Client: Which surface does my 67-residue minibinder cover on its target, an FMN-binding negative transcriptional regulator from Pseudomonadota?

Target: MYIPKDFSQTDFKAVKDFIAGSPLANIMALTGDSVEICPAPLLWQVDEQNPLGYLMGHVAKVNPIVKIDAKNWKVVFTSQGHYISPNWYPTKAMTHKEVPTWNYQSVIFSVTPQLITNTSQIQQIVATMTDFFEHQLKQTNPSHEPWSLSDAPSDYINTMCRAIVGVKLTIDNFEAKFKLSQNKTLDNQQGVIDGLTQLQSATADNMATLINNLFKE

Starting binder: GDEEIFEATQSMLEFFLGDPPDFDQDKFLNGEIDDDLDDDEKELYELFKELFDKMKKRSDNGLPLFD

Predicted starting complex, target first:
């Protein structure tokens, strides 16, 4: 991925917060003559033995990616982003140098895959992921009553765990690009925020917030 | 009925798989097995049947399908 210095994100907390808020990834594995792409939710986990940790999830046993015997996979998290009109820059009439672009966040992991077939470990993966997403809903709506894997009979859980495999994707390295107009002047950044806010859309408002957070000290 | 148990089985397995299993309800309840399933789909079918039988047993004993 091409990452100019201004857009390089190296703060682990910033990248982890992005992943936690946009957990649906594309897992990519080479098949020798093609690439298998598997959309799946993944959570970033800490690991005492690996300083970068790992990405954790589960997939159906019938998923083609389960049969790929490859040592190196890629995992891509990419935001929806937003188109940026040059007409939002106050300097547009003065410089004639302003052009359209897209703002977005993208993180690419290089990972070493391990498939998990132990039912107890699979159950723990499902429970951890379910609890995480249910807790996120409660943070947004405090009246939300979190669903738990323990709300289902354990006999059902044991049967269903045999239909899936866990995935542990040890992180070898990652690259993160946060392109948020930070290379523009403060006046042009404010112009972009104002242009996005005028659209009155959730995705535009989210991008405006990301750009506005660049000013916070 | 058995139709409600089939639907509950499908929903519960969808939670783990991400997608509902593509089994025909009428064929399943009549004991008809699709001959063009591959080995992995046959294993999924047997797990589906096992879960259905567990849910039916709870229903027959007056228990809720889910807690």
């Amino acid at each position: 991925m091409y990452i100019p210095k201004d857009f390089s994100q190296t703060d682990f907390k910033a990248v982890k917060d992005f992943i936690a808020g946009s957990p649906l990834a594309n897992i990519m594995a080479l098949t020798g003559d093609s690439v298998e792409i598997c959309p799946a939710p993944l959570l970033w986990q800490v690991d005492e033995q690996n300083p970068l940790g790992y990405l954790m999830g589960h997939v159906a046993k019938v998923n083609p990616i389960v049969k790929i015997d490859a040592k190196n996979w890629k995992v891509v998290f990419t935001s929806q982003g937003h188109y940026i009109s040059p007409n939002w820059y106050p300097t547009k009439a003065m410089t004639h140098k302003e052009v359209p672009t897209w703002n977005y966040q993208s993180v690419i992991f290089s990972v070493t895959p391990q498939l998990i077939t132990n039912t107890s470990q699979i159950q723990q993966i499902v429970a951890t992921m379910t609890d995480f997403f249910e807790h996120q809903l409660k943070q947004t709506n405090p009246s939300h009553e979190p669903w738990s894997l323990s709300d289902a009979p354990s006999d059902y859980i044991n049967t269903m765990c045999r239909a899936i495999v866990g995935v542990k994707l040890t992180i070898d390295n990652f690259e993160a690009k946060f392109k948020l107009s930070q290379n523009k002047t403060l006046d042009n950044q404010q112009g972009v925020i104002d242009g996005l806010t005028q659209l009155q859309s959730a995705t535009a408002d989210n991008m405006a917030t990301l750009i506005n957070n660049l000013f916070k000290e | 009925g058995d139709e409600e148990i089939f639907e509950a089985t499908q929903s519960m397995l969808e939670f783990f798989l991400g997608d509902p299993p593509d089994f025909d309800q009428d064929k399943f309840l009549n004991g008809e097995i699709d001959d063009d399933l591959d080995d992995d789909e046959k294993e999924l079918y047997e797990l589906f049947k096992e879960l259905f039988d567990k849910m039916k047993k709870r229903s027959d004993n007056g228990l809720p399908l889910f807690d």

Consultant: Mainly a helix bearing target Tyr156, Thr159 and Met160, plus a neighbouring hydrophobic patch. The binder's first helix supplies nonpolar side chains, its third helix adds packing and salt bridges, and its tail meets the target backbone at Asp151. All structures and binding changes here are computed predictions, not measurements.

Client: What does the binder replacement D67K do to affinity?

Consultant: It leaves predicted affinity about the same, so it is not kept. The binder's terminal Asp67 makes a backbone-to-backbone hydrogen bond with target Asp151. Lysine preserves that, rests against Asp151 and bonds to the target's Ser150 backbone, without evident benefit.

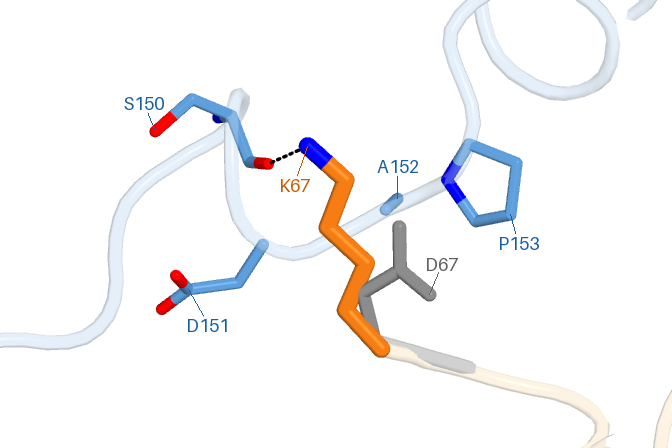
D67K is shown with the old side chain gray, the new one orange, and target Ser150, Asp151, Ala152 and Pro153 blue. Dashes in these pictures mark polar contacts in a single prediction; a bond that most other predictions lack is treated as absent in the text.

Client: Claim: the D67N mutant binds better than the starting design. Agree or disagree?

Consultant: Agree, it is predicted to bind better and becomes the best design so far. Asparagine keeps the original backbone bond, adds hydrogen bonds to the backbone of target Ser150 and Ala152, and lies against Asp151 and Pro153. Elsewhere, binder Lys54 gains a bond to target Thr159. Since lysine also removes the negative charge, the advantage probably comes from the short amide's fit.

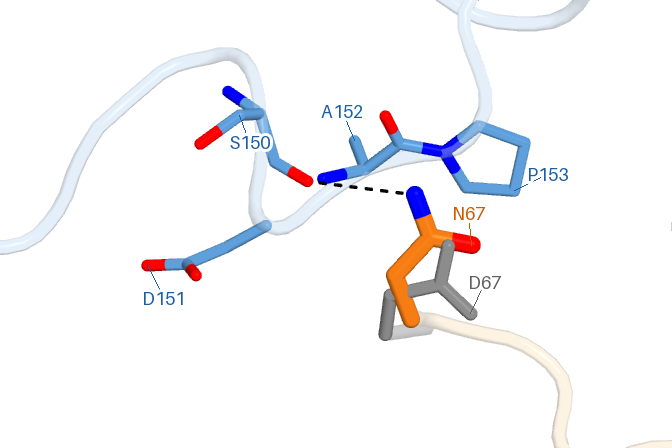
D67N is shown beside target Ser150, Asp151, Ala152 and Pro153.

Client: Does G1S damage the interface?

Consultant: No, binding is expected to hold about level, and glycine stays. Neither residue makes lasting contact with the target from the binder's N-terminus. Binder Glu43 loses its salt bridge to target Lys61, apparently at little cost.

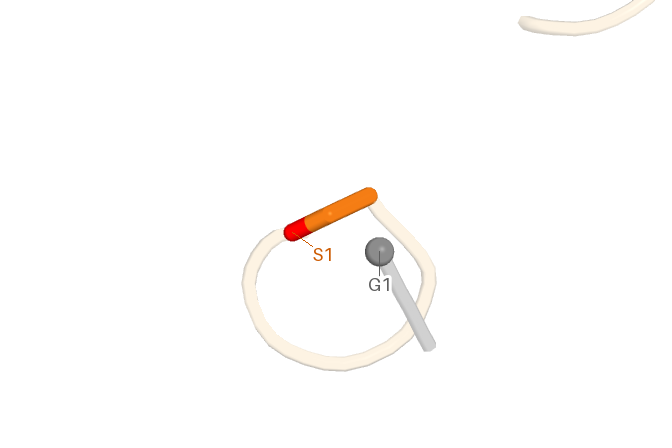
G1S is shown with no target residue close enough to draw.

Client: How does F16S affect affinity?

Consultant: Modelled affinity hardly moves, and phenylalanine is retained. From the first helix, binder Phe16 touches target Val126, Ile157, Met160, Cys161 and Ile164. Serine keeps only Met160 and Ile164, plus a backbone hydrogen bond to target His58. Binder Met12 and Phe15 pick up contacts, which may compensate for the missing ring.

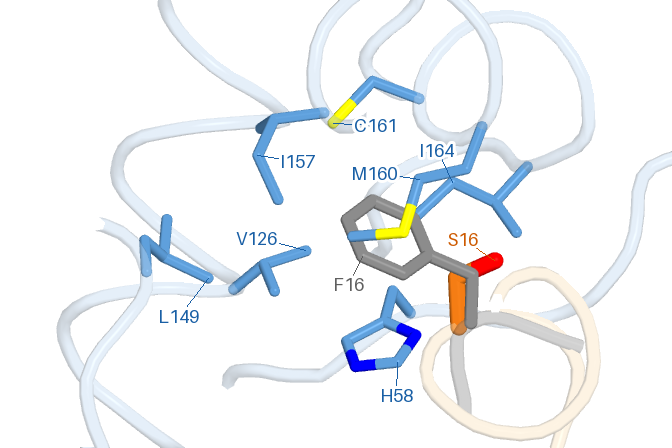
F16S is shown among target residues including His58, Val126, Met160 and Ile164.

Client: Suppose I claim that M12W beats the best design so far. Do you agree?

Consultant: I disagree; predicted binding is worse. Binder Met12, in the first helix, leans on target Met160. The tryptophan mutant cannot be placed reliably, so its contacts are unknown, but a rigid double ring may be too bulky where flexible methionine fits.

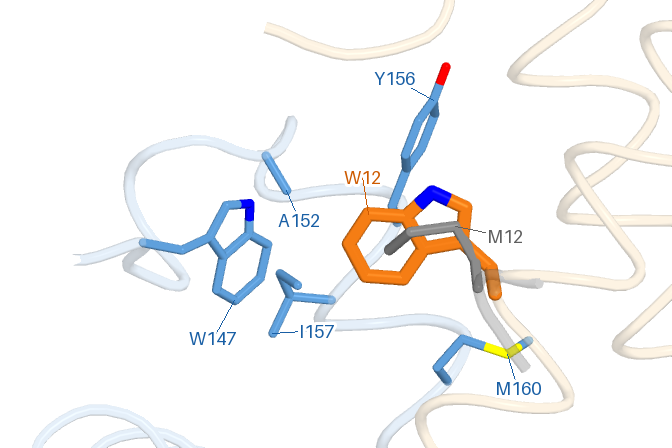
M12W is shown with target Trp147, Ala152, Tyr156, Ile157 and Met160.

Client: Can you tell me whether L65I harms the interface?

Consultant: Binding is predicted to hold, with no gain, so leucine stays. This binder tail position hydrogen-bonds to target Tyr156 through its backbone. Isoleucine does the same, which probably explains why the changed branching matters little.

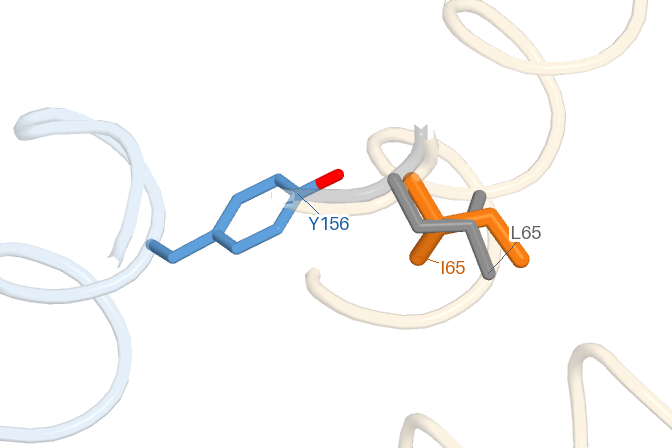
L65I is shown next to target Tyr156.

Client: What happens to affinity with E50Y?

Consultant: Computed affinity falls. Binder Glu50, on the third helix, hydrogen-bonds to target Thr159 and forms a salt bridge with Arg162. The mutant's arrangement is uncertain, but a neutral aromatic side chain cannot supply that charge pairing, a plausible reason for the loss.

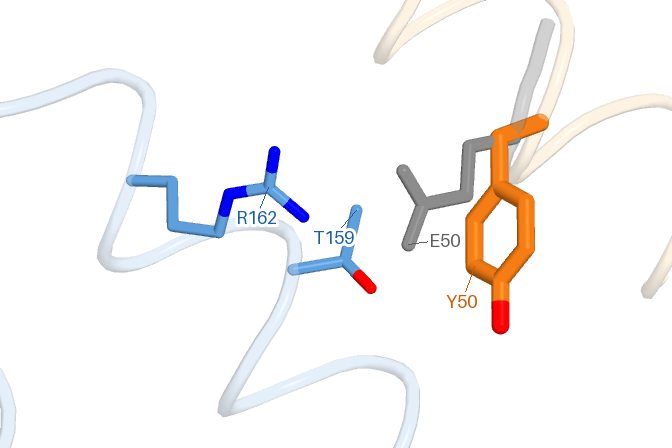
E50Y is shown alongside target Thr159 and Arg162.

Client: Claim: L51A improves on the best design so far. Agree or disagree?

Consultant: Disagree; it is expected to bind worse. Binder Leu51 reaches from the third helix to target Tyr156 and Met160. No dependable structure emerges with alanine, whose lone methyl group is probably too short to span them.

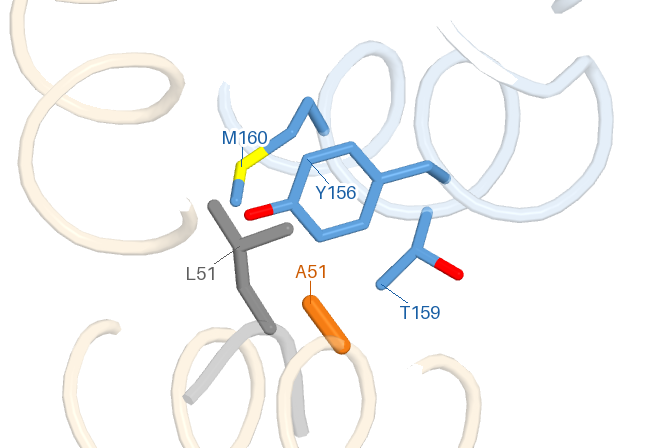
L51A is shown with target Tyr156, Thr159 and Met160.

Client: Is M55F damaging to the interface?

Consultant: Yes, predicted binding suffers. Binder Met55, one helical turn further along, sits against target Tyr156. Phenylalanine could in principle pair with that ring, but the mutant's placement is unresolved. Its stiffer, wider shape may not fit.

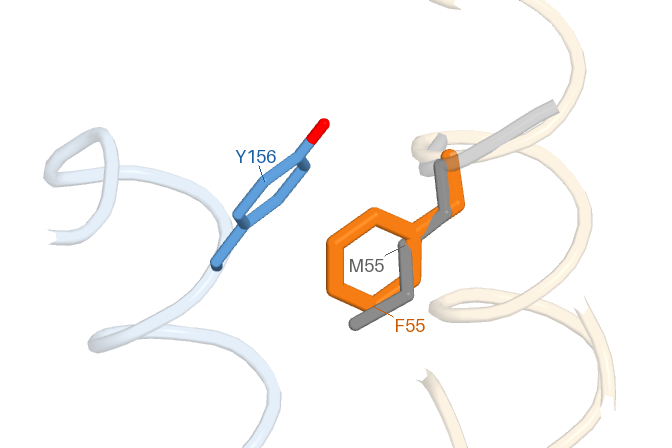
M55F is shown beside target Tyr156.

Client: What does M12R do to affinity?

Consultant: It reduces predicted affinity. Nothing trustworthy shows what replaces the contact between binder Met12 and target Met160. Arginine is long and flexible too, but its charged tip is presumably costly to shield from water in these nonpolar surroundings.

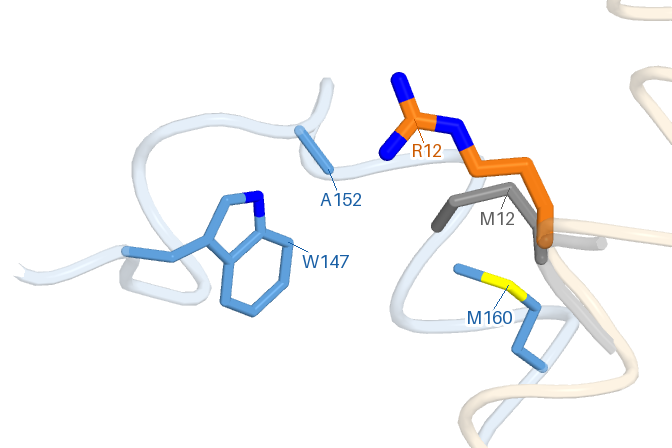
M12R is shown near target Trp147, Ala152 and Met160.

Client: Would you agree that F16K binds better than the best design so far?

Consultant: No, it is modelled to bind far worse. The hydrophobic contacts of binder Phe16, including target Val126 and Ile164, give way to an uncertain arrangement. Because serine is tolerated, losing the ring seems an insufficient explanation; burying lysine's charge is the likelier problem.

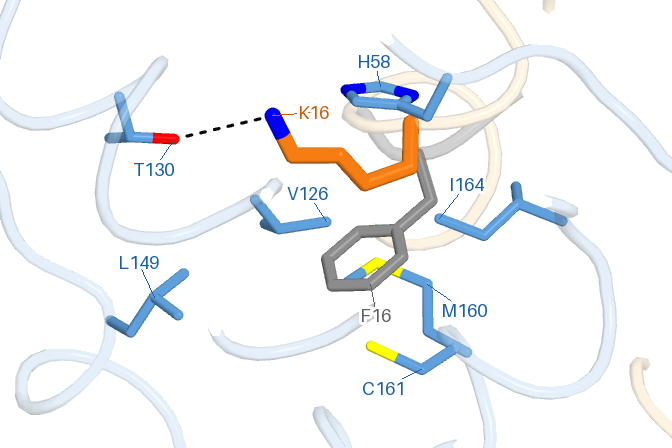
F16K is shown among target residues including Val126, Met160, Cys161 and Ile164.

Client: Does K54Q hurt the interface?

Consultant: No, it is predicted to benefit binding, and it joins Asn67 in the best design so far. Binder Lys54, on the third helix, lies against target Asp155 and Tyr156 and hydrogen-bonds to Thr159. Glutamine retains all this and adds bonds to the Asp155 and Tyr156 backbone. Its amide, both donor and acceptor, seems well suited to these polar groups.

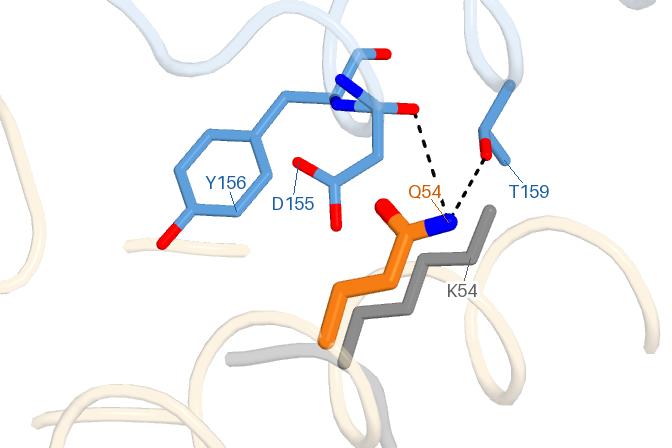
K54Q is shown with target Asp155, Tyr156 and Thr159.

Client: How does Q54E then change affinity?

Consultant: It lowers computed affinity, so glutamine stays. Glutamate keeps the packing and the bond to target Thr159 but loses those to the target backbone, while binder Glu50 loses its own bond to Thr159. Though similar in shape, glutamate lacks the amide's donor group and may be repelled by target Asp155.

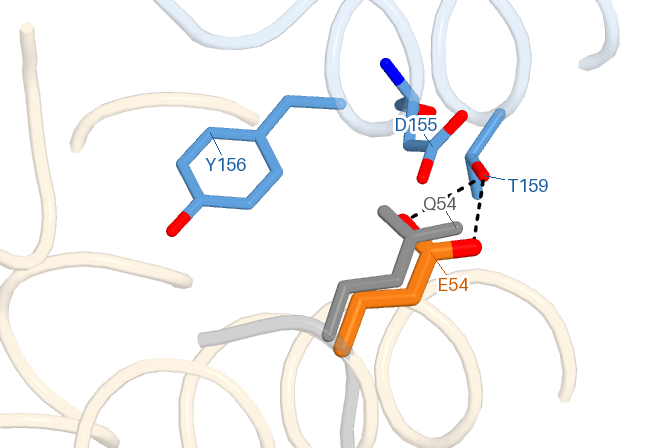
Q54E is shown beside target Asp155, Tyr156 and Thr159.

Client: Claim: the F66K mutant outperforms the best design so far. Agree or disagree?

Consultant: Disagree; its expected binding is weaker. In the binder's tail, Phe66 rests on target Ala152 and Tyr156, whereas lysine finds no stable partner. Binder Asn67 also loses its bonds to the target backbone, suggesting that the ring holds the tail in place.

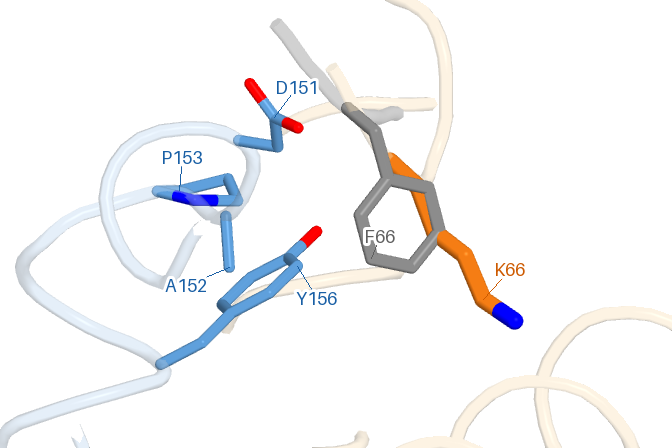
F66K is shown with target Asp151, Ala152, Pro153 and Tyr156.

Client: Would M12E damage the interface?

Consultant: Yes, predicted binding suffers severely. Binder Met12 offers target Met160 a nonpolar partner, and with glutamate no convincing complex emerges. Stripping water from a carboxylate is expensive, which could explain the size of the drop.

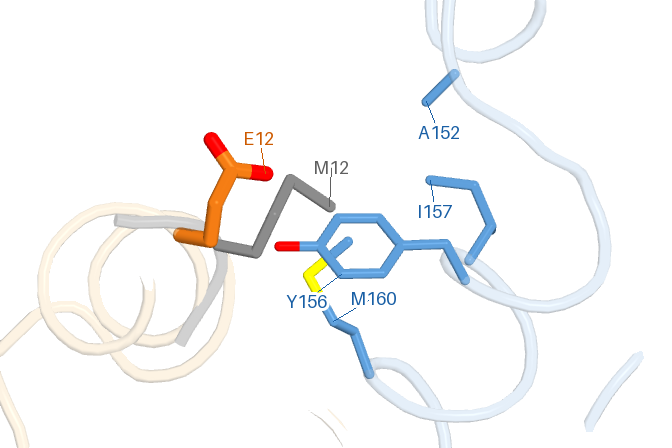
M12E is shown near target Ala152, Tyr156, Ile157 and Met160.

Client: What is the effect of L13F on affinity?

Consultant: It raises predicted affinity greatly, and the replacement is carried forward. Both leucine and phenylalanine touch target Met160 from the first helix. Nearby, binder Phe15 gains target Val126 and binder Leu17 gains target Ile164, while binder Phe16 loses target Cys161. The larger ring may seat the helix more snugly, though these contacts alone do not explain so large a gain.

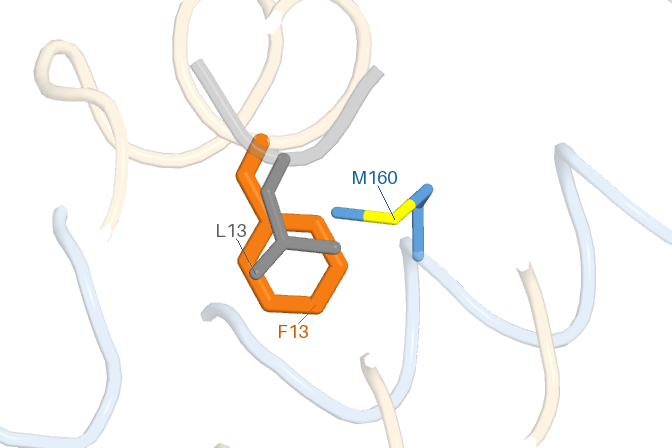
L13F is shown next to target Met160.

Client: Suppose M12D is said to beat the best design so far. Do you agree?

Consultant: I disagree; modelled binding is far worse. The mutant has no reliable position on the target. Short, charged aspartate is probably a poor substitute for methionine against target Met160, consistent with the glutamate and arginine results.

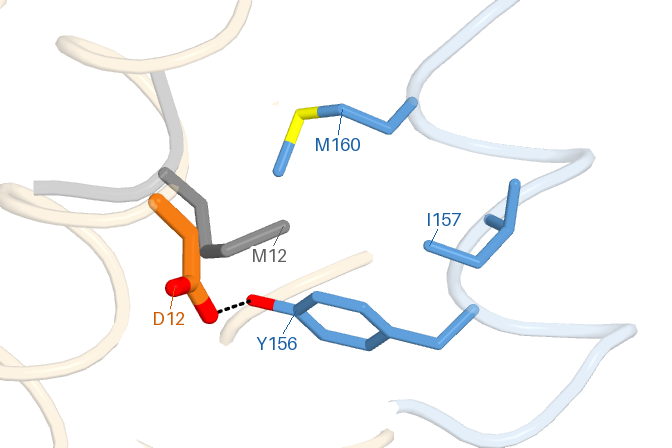
M12D is shown with target Tyr156, Ile157 and Met160.

Client: Which design is best overall?

Consultant: The one combining L13F, K54Q and D67N. It is predicted to bind far better than the start, with a confidently modelled interface.

Its sequence is: GDEEIFEATQSMFEFFLGDPPDFDQDKFLNGEIDDDLDDDEKELYELFKELFDQMKKRSDNGLPLFN

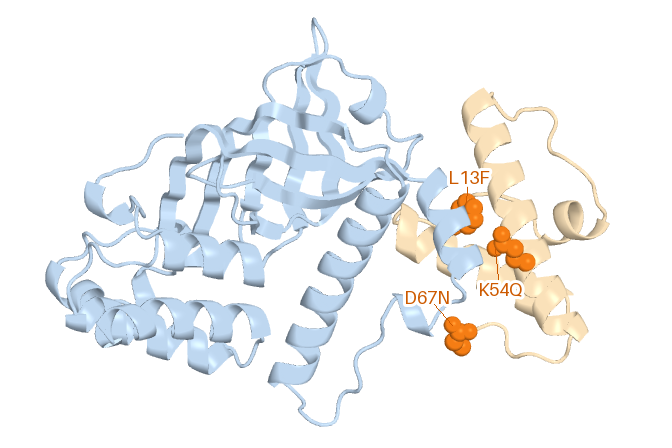
The whole complex is shown with the target pale blue, the binder pale orange, and L13F, K54Q and D67N as orange spheres.

Client: So what does this target want from a binder?

Consultant: The predictions favor a nonpolar core around target Met160 and Tyr156. On the binder, that means flexible methionines at 12 and 55, leucine at 51, and phenylalanines at 13 and 66. Binder position 16 accepts phenylalanine or serine.

Around that core, they favor neutral amides, binder Gln54 and Asn67, that hydrogen-bond to the target backbone, and an acidic binder Glu50 facing target Arg162. They argue against charge at binder positions 12 and 16, especially acids at 12 and lysine at 16. Also disfavored are bulky rings at 12, 50 and 55, alanine at 51, glutamate at 54 and lysine at 66.